# Fitting a nanobody to a putative acyltransferase

Let's begin with the surface our binder covers. On this putative acyltransferase from Ornithobacterium rhinotracheale, two strands offer a hydrophobic patch of phenylalanines, bordered by loops and a lysine-bearing helix.

The target sequence: MRKVLFIPAKTTYLLRNEILRPGLPIESVHFDGDLAAGTFHLGVFVDDTLACVGSFMLSEFNGTPAYQLRGMATHEKFQQQGLGRLLMEKAEKIVFANDIKSIWCNAREIAVPFYTKLGYHTHGDFFMIEGVGNHVVMAKDL

Our starting nanobody: EVQLVESGGGLVQAGGSLRLSCVASGITIRKNVMAWYRQPPGNERDWVATIAGGLSDYADSVKGRFTVSRDNAKNTLYLQMNSLEPEDTATYYCWDMTNEIWGQGTLVTVSS

In silico complex, binder last:
Amino acid sequence: MRKVLFIPAKTTYLLRNEILRPGLPIESVHFDGDLAAGTFHLGVFVDDTLACVGSFMLSEFNGTPAYQLRGMATHEKFQQQGLGRLLMEKAEKIVFANDIKSIWCNAREIAVPFYTKLGYHTHGDFFMIEGVGNHVVMAKDL
Amino acid sequence: EVQLVESGGGLVQAGGSLRLSCVASGITIRKNVMAWYRQPPGNERDWVATIAGGLSDYADSVKGRFTVSRDNAKNTLYLQMNSLEPEDTATYYCWDMTNEIWGQGTLVTVSS
């Protein structure tokens, strides 16, 4: 059984560390804004196992209120099974219910096809984030 | 001082209704993910309901019977509980999931 649930920030830390910050101290996965007003975190559970996480923080995009997606991570054993799509679909409903009309992220180059299939579009050029790799801004109007 | 204070618990017969309140002070809950949990006697806390903005989620055991809501002007979270069953007997806790802060709980006893 697959469920998408709200989770506290600390529940995201293990997957953030394993997938996004491998070999780095656990403190490196504590993001600014994790406890800020308006922030929410989602987890996708497969038979009570946490398989995918994502975090959404109030921000702006092109001068308009938006949510920034950060810390999207899917456990290696559960990749390619549509869990990221389930998470994003629920997140889009939450964001829309809060009268916010867009989500944006700094997408890793390898993840661009995933976000494109969900209706996100690139904005601007690729840029390097030291220690992480090439990224591009992607956004979707809801 | 940041506090969440639950109230509205009590003794009720099966089939009855109660409304629980959770009043927040020291924080504003409007933008936060808020939840209700319950702890049956001798058991661990179980998730009941979550509200984030205009969207609410419920545990399967309470769907259709319980409704979570909030009044932002009063900085208060509510749980409307209808068609209560003896299995709903528990201490009910309010949780600000965004700030990771718990209330102290209010006891609900459902008699057959």

Numbering runs sequentially along each chain, without an antibody scheme. However plausible they sound, all structures and binding effects here are computed, not measured.

At the outset, the binder's first variable loop, CDR1, sets V33 against target F6 and F40. CDR2 reaches the target helix at K90, K93 and I94, while CDR3 lays M97 along target F6, I7 and P8. Each step makes swaps in the best binder so far, our working design.

## The phenylalanine patch and its borders

First comes the binder carrying V33K, W95A and T98W, which is predicted to bind far less well than the start. It has no reliable pose. Burying a charge against target F6 and F40 could be costly, but so could taking CDR3's tryptophan away from target P8.

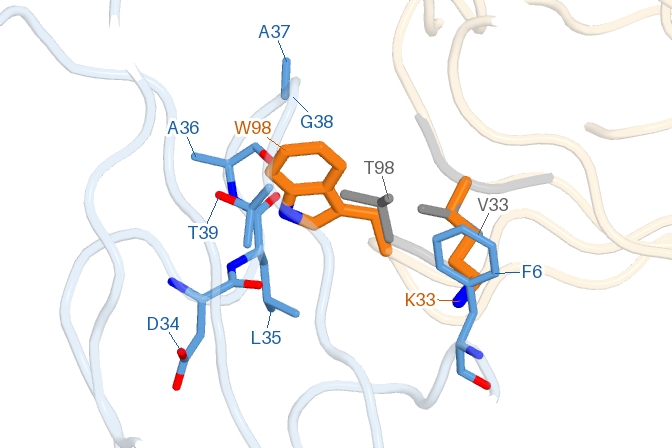
T98W and V33K on the earlier pose near target F6 and T39, with old side chains gray, new ones orange and target residues blue. Only one of the repeated predictions is pictured each time, with dashes for its possible hydrogen bonds; the text goes by what most predictions agree on, which may be fewer bonds.

Relative to the working design, K31S, G53S and L55T greatly weaken the predicted association. No placement is trustworthy, but we can suspect lost packing: the swaps shorten side chains that lay on target A37 and L58, and on target K93 and I94.

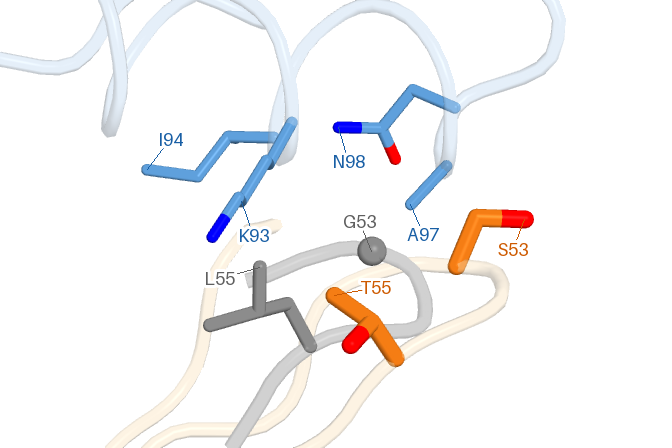
L55T and G53S beside target K93, I94, A97 and N98.

Should we make V33H, G53D and G54I, modelled recognition deteriorates sharply. The pose is uncertain. Histidine may be too polar for the phenylalanine patch, or CDR2 may miss the flexibility of its glycines.

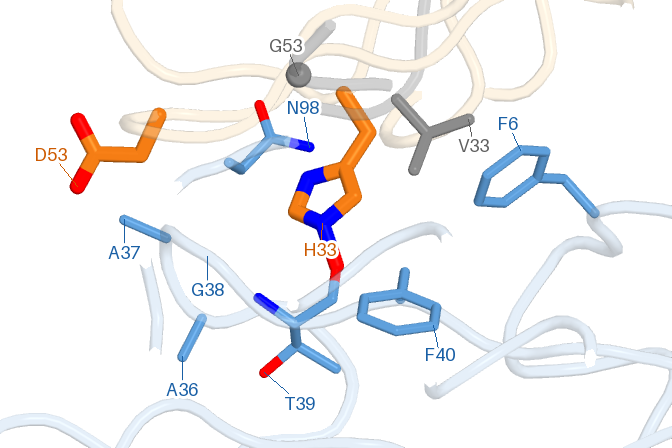
V33H and G53D with target F6, F40 and N98.

Now take the binder carrying T98N, which outperforms the working design in predicted binding. In CDR3, threonine hydrogen-bonds to the backbone of target T39; asparagine reaches the backbones of both A36 and T39. Its longer amide side chain, able to donate and accept hydrogen bonds, plausibly suits this loop. Elsewhere, binder D57 gains contact with target F6, while binder E100 stops packing against target P8 and K10. We keep T98N.

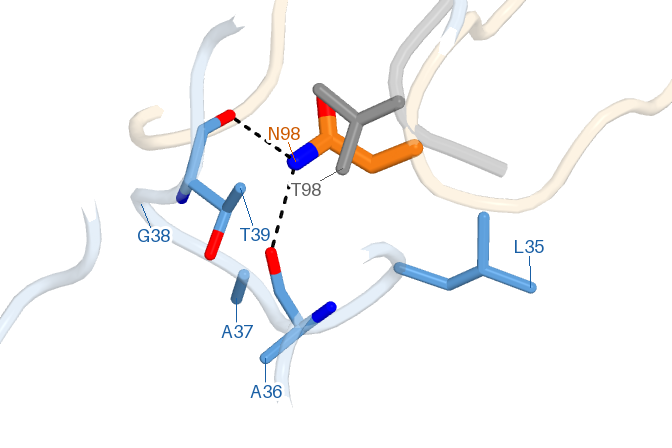
T98N beside the target loop from L35 to T39.

## CDR2, the helix and neighbouring contacts

Against that new working design, G54K, L55F and D57E strengthen the predicted association. Binder K54 adds a salt bridge to target D99 and a backbone hydrogen bond to target N98. Where leucine met target K93 and I94, the broader phenylalanine spans F6, K90, I94 and A97. Binder E57 preserves the salt bridge to target K90.

The changes spread, too. Binder A52 gains a backbone hydrogen bond to target N98, binder E100 trades target L35 for P8 and K10, and binder D60 loses a salt bridge to target K3. We carry all three swaps forward, without crediting any one alone.

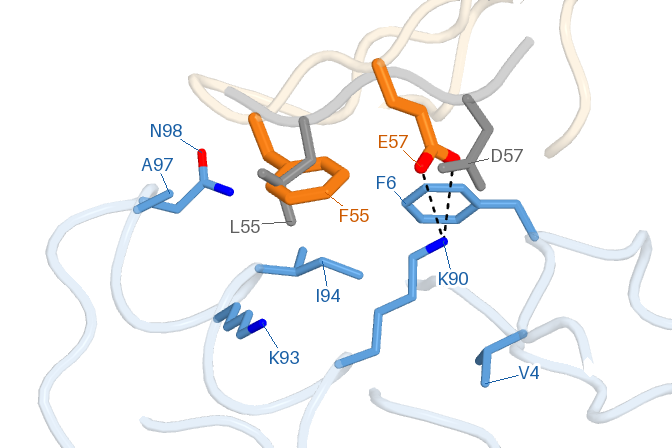
L55F and D57E with target F6, K90, I94 and A97.

If we make N32S, F55R and E100V, expected recognition falls steeply. No convincing pose emerges. Arginine brings positive charge toward a helix already bearing lysines, and valine cannot keep the salt bridge that binder E100 now makes with target K10. Either could hurt.

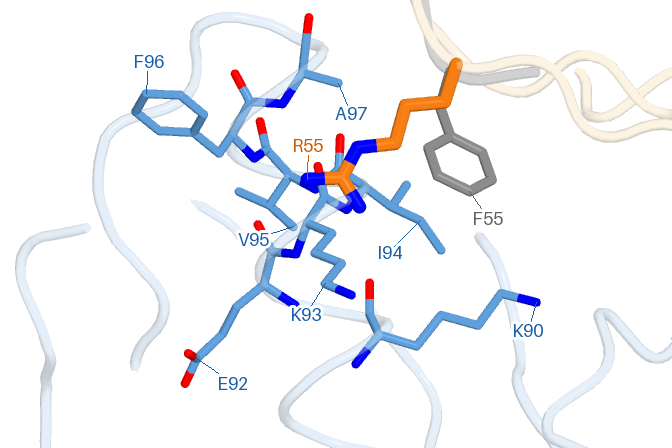
F55R laid onto the earlier pose, beside target K90, K93 and I94.

Here is the binder carrying K31I, V33N and E100W, which falls far short of the working design in modelled binding. Binder I31 keeps target A37 but loses L58 and the backbone hydrogen bond to G38. Binder N33 keeps target F6 but exchanges F40 for a hydrogen bond to the T39 backbone. Tryptophan still covers target P8 and K10, without the salt bridge, and binder M97 slips off P8. The new hydrogen bond apparently cannot repay these losses.

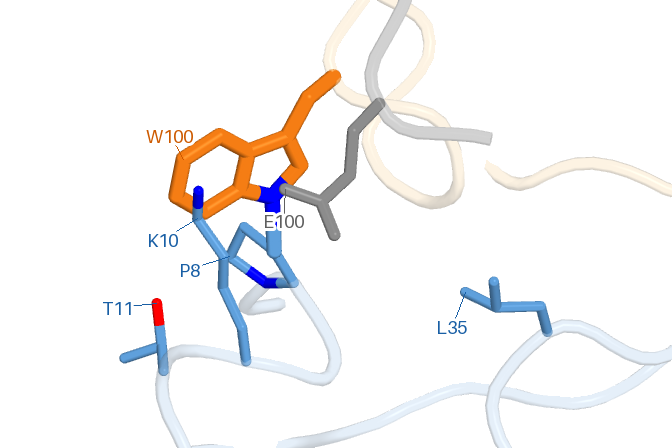
E100W near target P8, K10 and L35.

Compared with the working design, V33Y, A52T and G53K severely weaken the computed association. We have no dependable structure, but binder V33 and A52 are both small residues lying against target F6, so enlarging them together may crowd the patch.

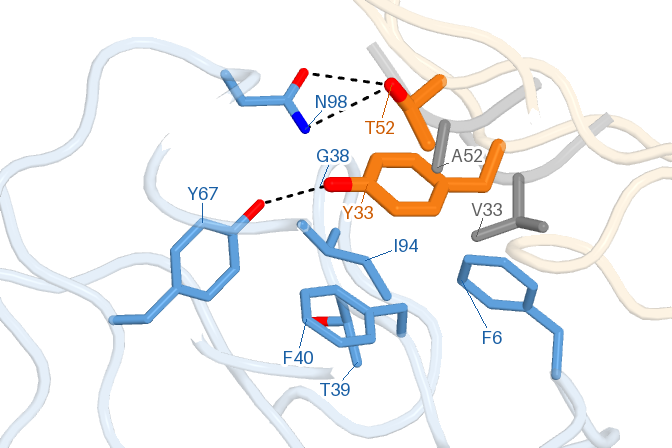
V33Y and A52T with target F6, F40 and Y67.

Should we introduce K54G, F55L and E57F, predicted recognition becomes much poorer. The placement is unresolved. These swaps remove the ring lying across the helix and the charged partners of target D99 and K90, probably leaving CDR2 with little grip.

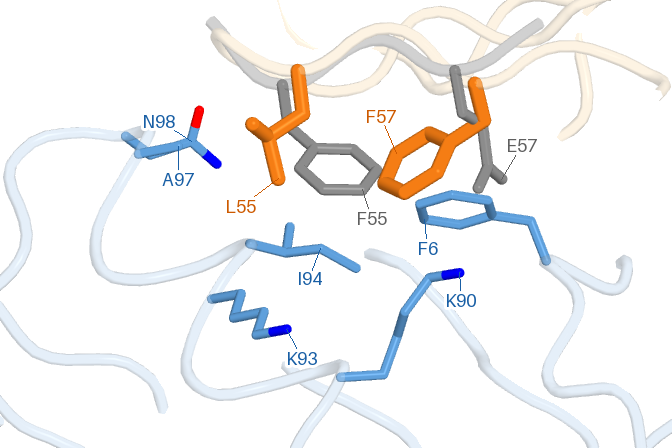
F55L and E57F near target F6, K90 and I94.

Consider the binder carrying T50L, G53H and E100V, which is expected to underperform the working design by a wide margin. Without a credible pose, we can only infer why. Leucine enlarges a framework residue resting on target F6, histidine adds bulk near target N98, and valine removes the charge facing target K10.

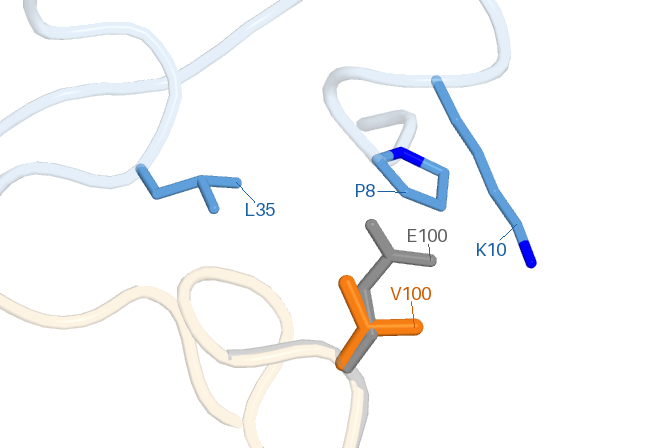
E100V laid onto the earlier pose, with target P8, K10 and L35.

Relative to the working design, G53Y, K54M and N98W greatly loosen the modelled association. Tyrosine and methionine both lean on target N98, but the salt bridge to target D99 disappears. In CDR3, tryptophan rests against target T39 without asparagine's hydrogen bonds. Binder K31 and A52 lose their backbone hydrogen bonds too, while binder F55 gains one to target N98 and leaves K90. Added bulk seems a poor exchange for these polar contacts.

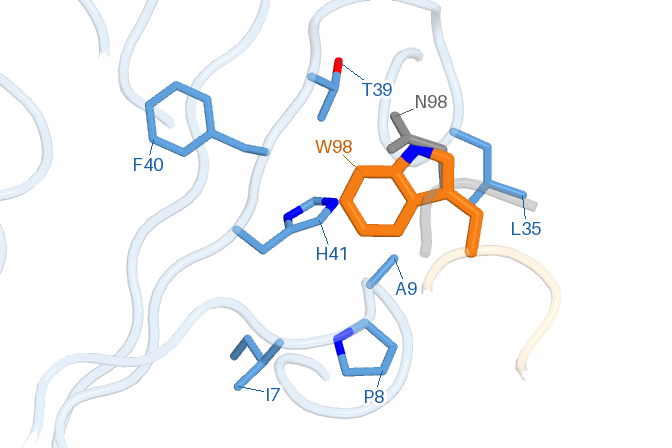
Binder swap N98W near target P8, L35 and T39.

If we make F55L alone, predicted recognition deteriorates. Phenylalanine touches target F6, K90, I94 and A97, whereas leucine reaches only I94, and binder A52 loses its backbone hydrogen bond to target N98. This step isolates one position. Both residues are hydrophobic, so the ring's advantage probably lies in its breadth, which bridges strand and helix. F55 stays.

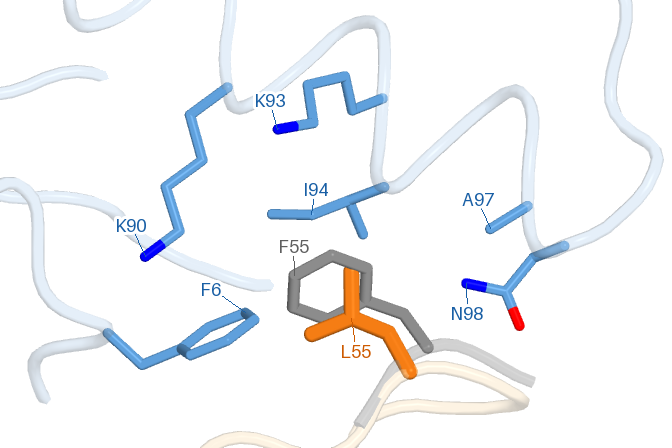
F55L with target F6, K90, I94 and A97.

## CDR3 and the stretch from target F6 to K10

Next is the binder carrying G53T, K54T and M97W, which trails the working design badly in computed binding. Its position on the target is unclear. Rigid tryptophan may not follow target F6, I7 and P8 as flexible methionine does, though losing lysine's pairing with target D99 could matter as much.

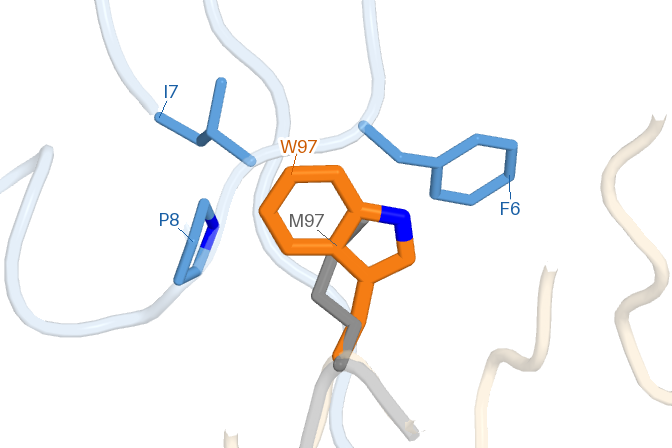
M97W laid onto the earlier pose, beside target F6, I7 and P8.

Against the working design, E57F, M97L and E100D sharply weaken the expected association. No firm pose is available. Phenylalanine cannot form a salt bridge with target K90, and branched leucine may fit methionine's place poorly. Aspartate retains the negative charge near target K10.

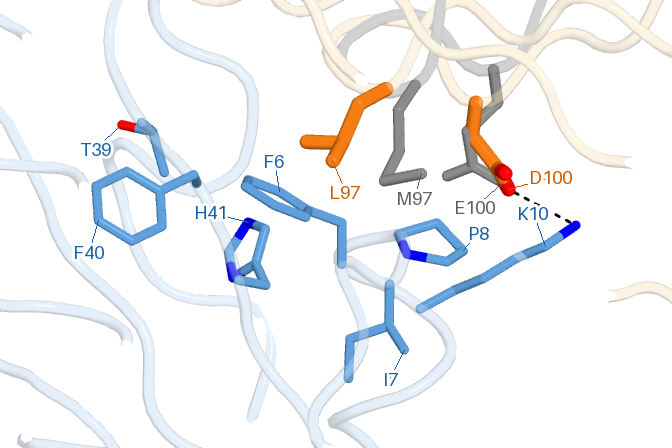
M97L and E100D near target F6, I7, P8 and K10.

Should we make E100D by itself, predicted recognition continues essentially unaltered. The shorter acid gives up packing against target P8 and K10, and binder M97 also loses P8, but the salt bridge to K10 survives. Charge may matter more than length here, and the previous step's loss probably involves its other swaps. The working design keeps E100.

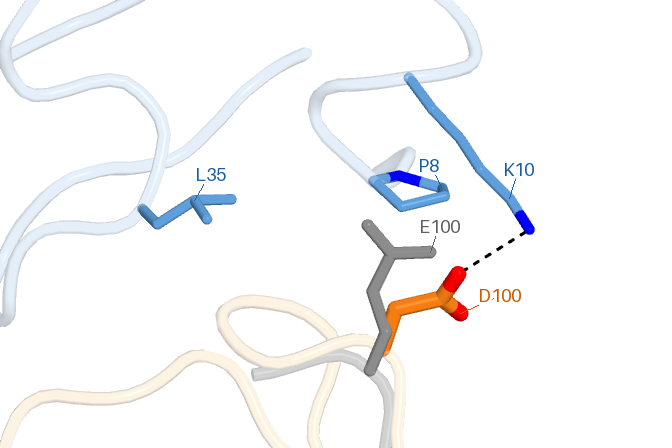
E100D with target P8, K10 and L35.

Take the binder carrying N32L, E57F and M97L, which is predicted to bind far more weakly than the working design. It cannot be placed reliably. Binder N32 only grazes target A37 and G38, so suspicion falls on the recurring pair, E57F and M97L, though we cannot separate their effects.

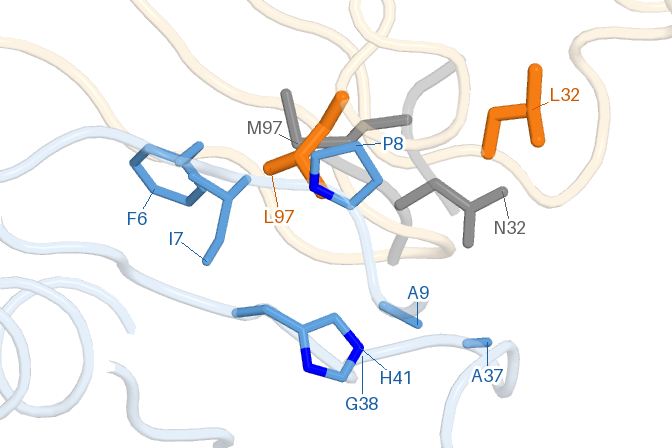
M97L and N32L with target F6, P8, A37 and G38.

Relative to the working design, A52I, N99R and E100D strengthen the predicted association. In CDR2, isoleucine keeps alanine's contact with target F6 and its backbone hydrogen bond to target N98, and also reaches F40. Binder position 99, previously without a steady contact, now brushes target L35. Binder D100 holds target K10 through packing and a salt bridge but leaves P8, and binder F55 loses target K90. Better filling of the phenylalanine patch is a reasonable explanation, although A52I is never tested alone. We keep all three swaps.

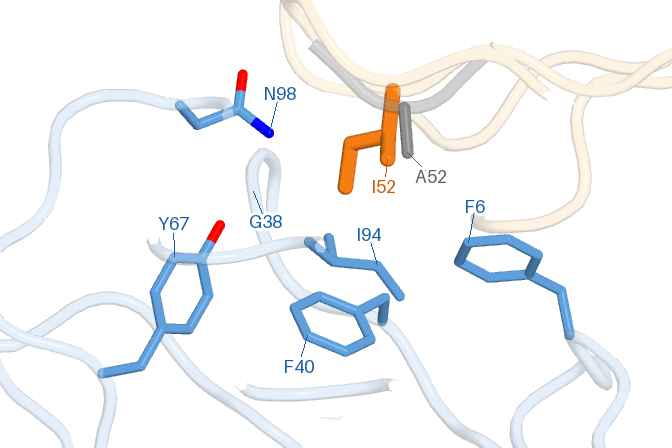
A52I beside target F6, F40, Y67 and N98.

## The interface as a whole

That working design is the best overall, and is predicted to bind far better than the start. It carries A52I, G54K, L55F, D57E, T98N, N99R and E100D.

Its sequence: EVQLVESGGGLVQAGGSLRLSCVASGITIRKNVMAWYRQPPGNERDWVATIIGKFSEYADSVKGRFTVSRDNAKNTLYLQMNSLEPEDTATYYCWDMNRDIWGQGTLVTVSS

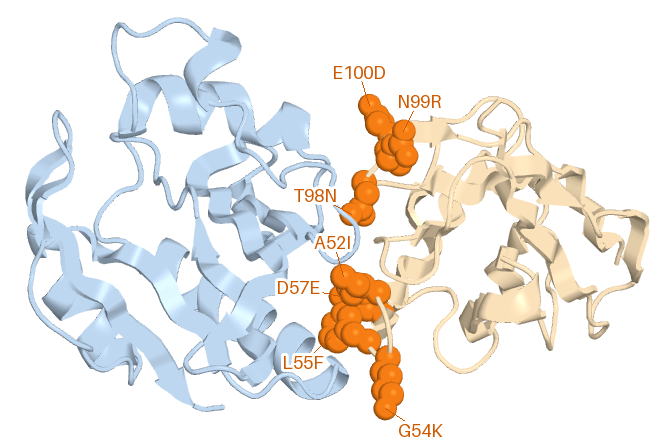
The whole complex, with the target pale blue, the binder pale orange and side chains that differ from the start as orange spheres.

So what does this target want? At the centre, the predictions favor moderately sized hydrophobic side chains, binder V33 and I52, on target F6 and F40, with T50 alongside. They favor an aromatic ring at binder position 55 reaching across to the helix, and retain binder W95 and M97 over target P8.

Around that centre, they favor matched polar partners: an amide at binder position 98 for the backbone of target A36 and T39, lysine at 54 for target D99, and acids at 57 and 100 for target K90 and K10. Binder K31 contributes a backbone hydrogen bond to target G38. The preferences for binder N98 and F55 are the best supported, because single swaps test them.

The warnings come mostly from combined swaps, so treat them with care. The predictions disfavor designs that put polar or bulky residues at binder position 33, replace G53 or M97, or strip the charges from positions 54, 57 and 100.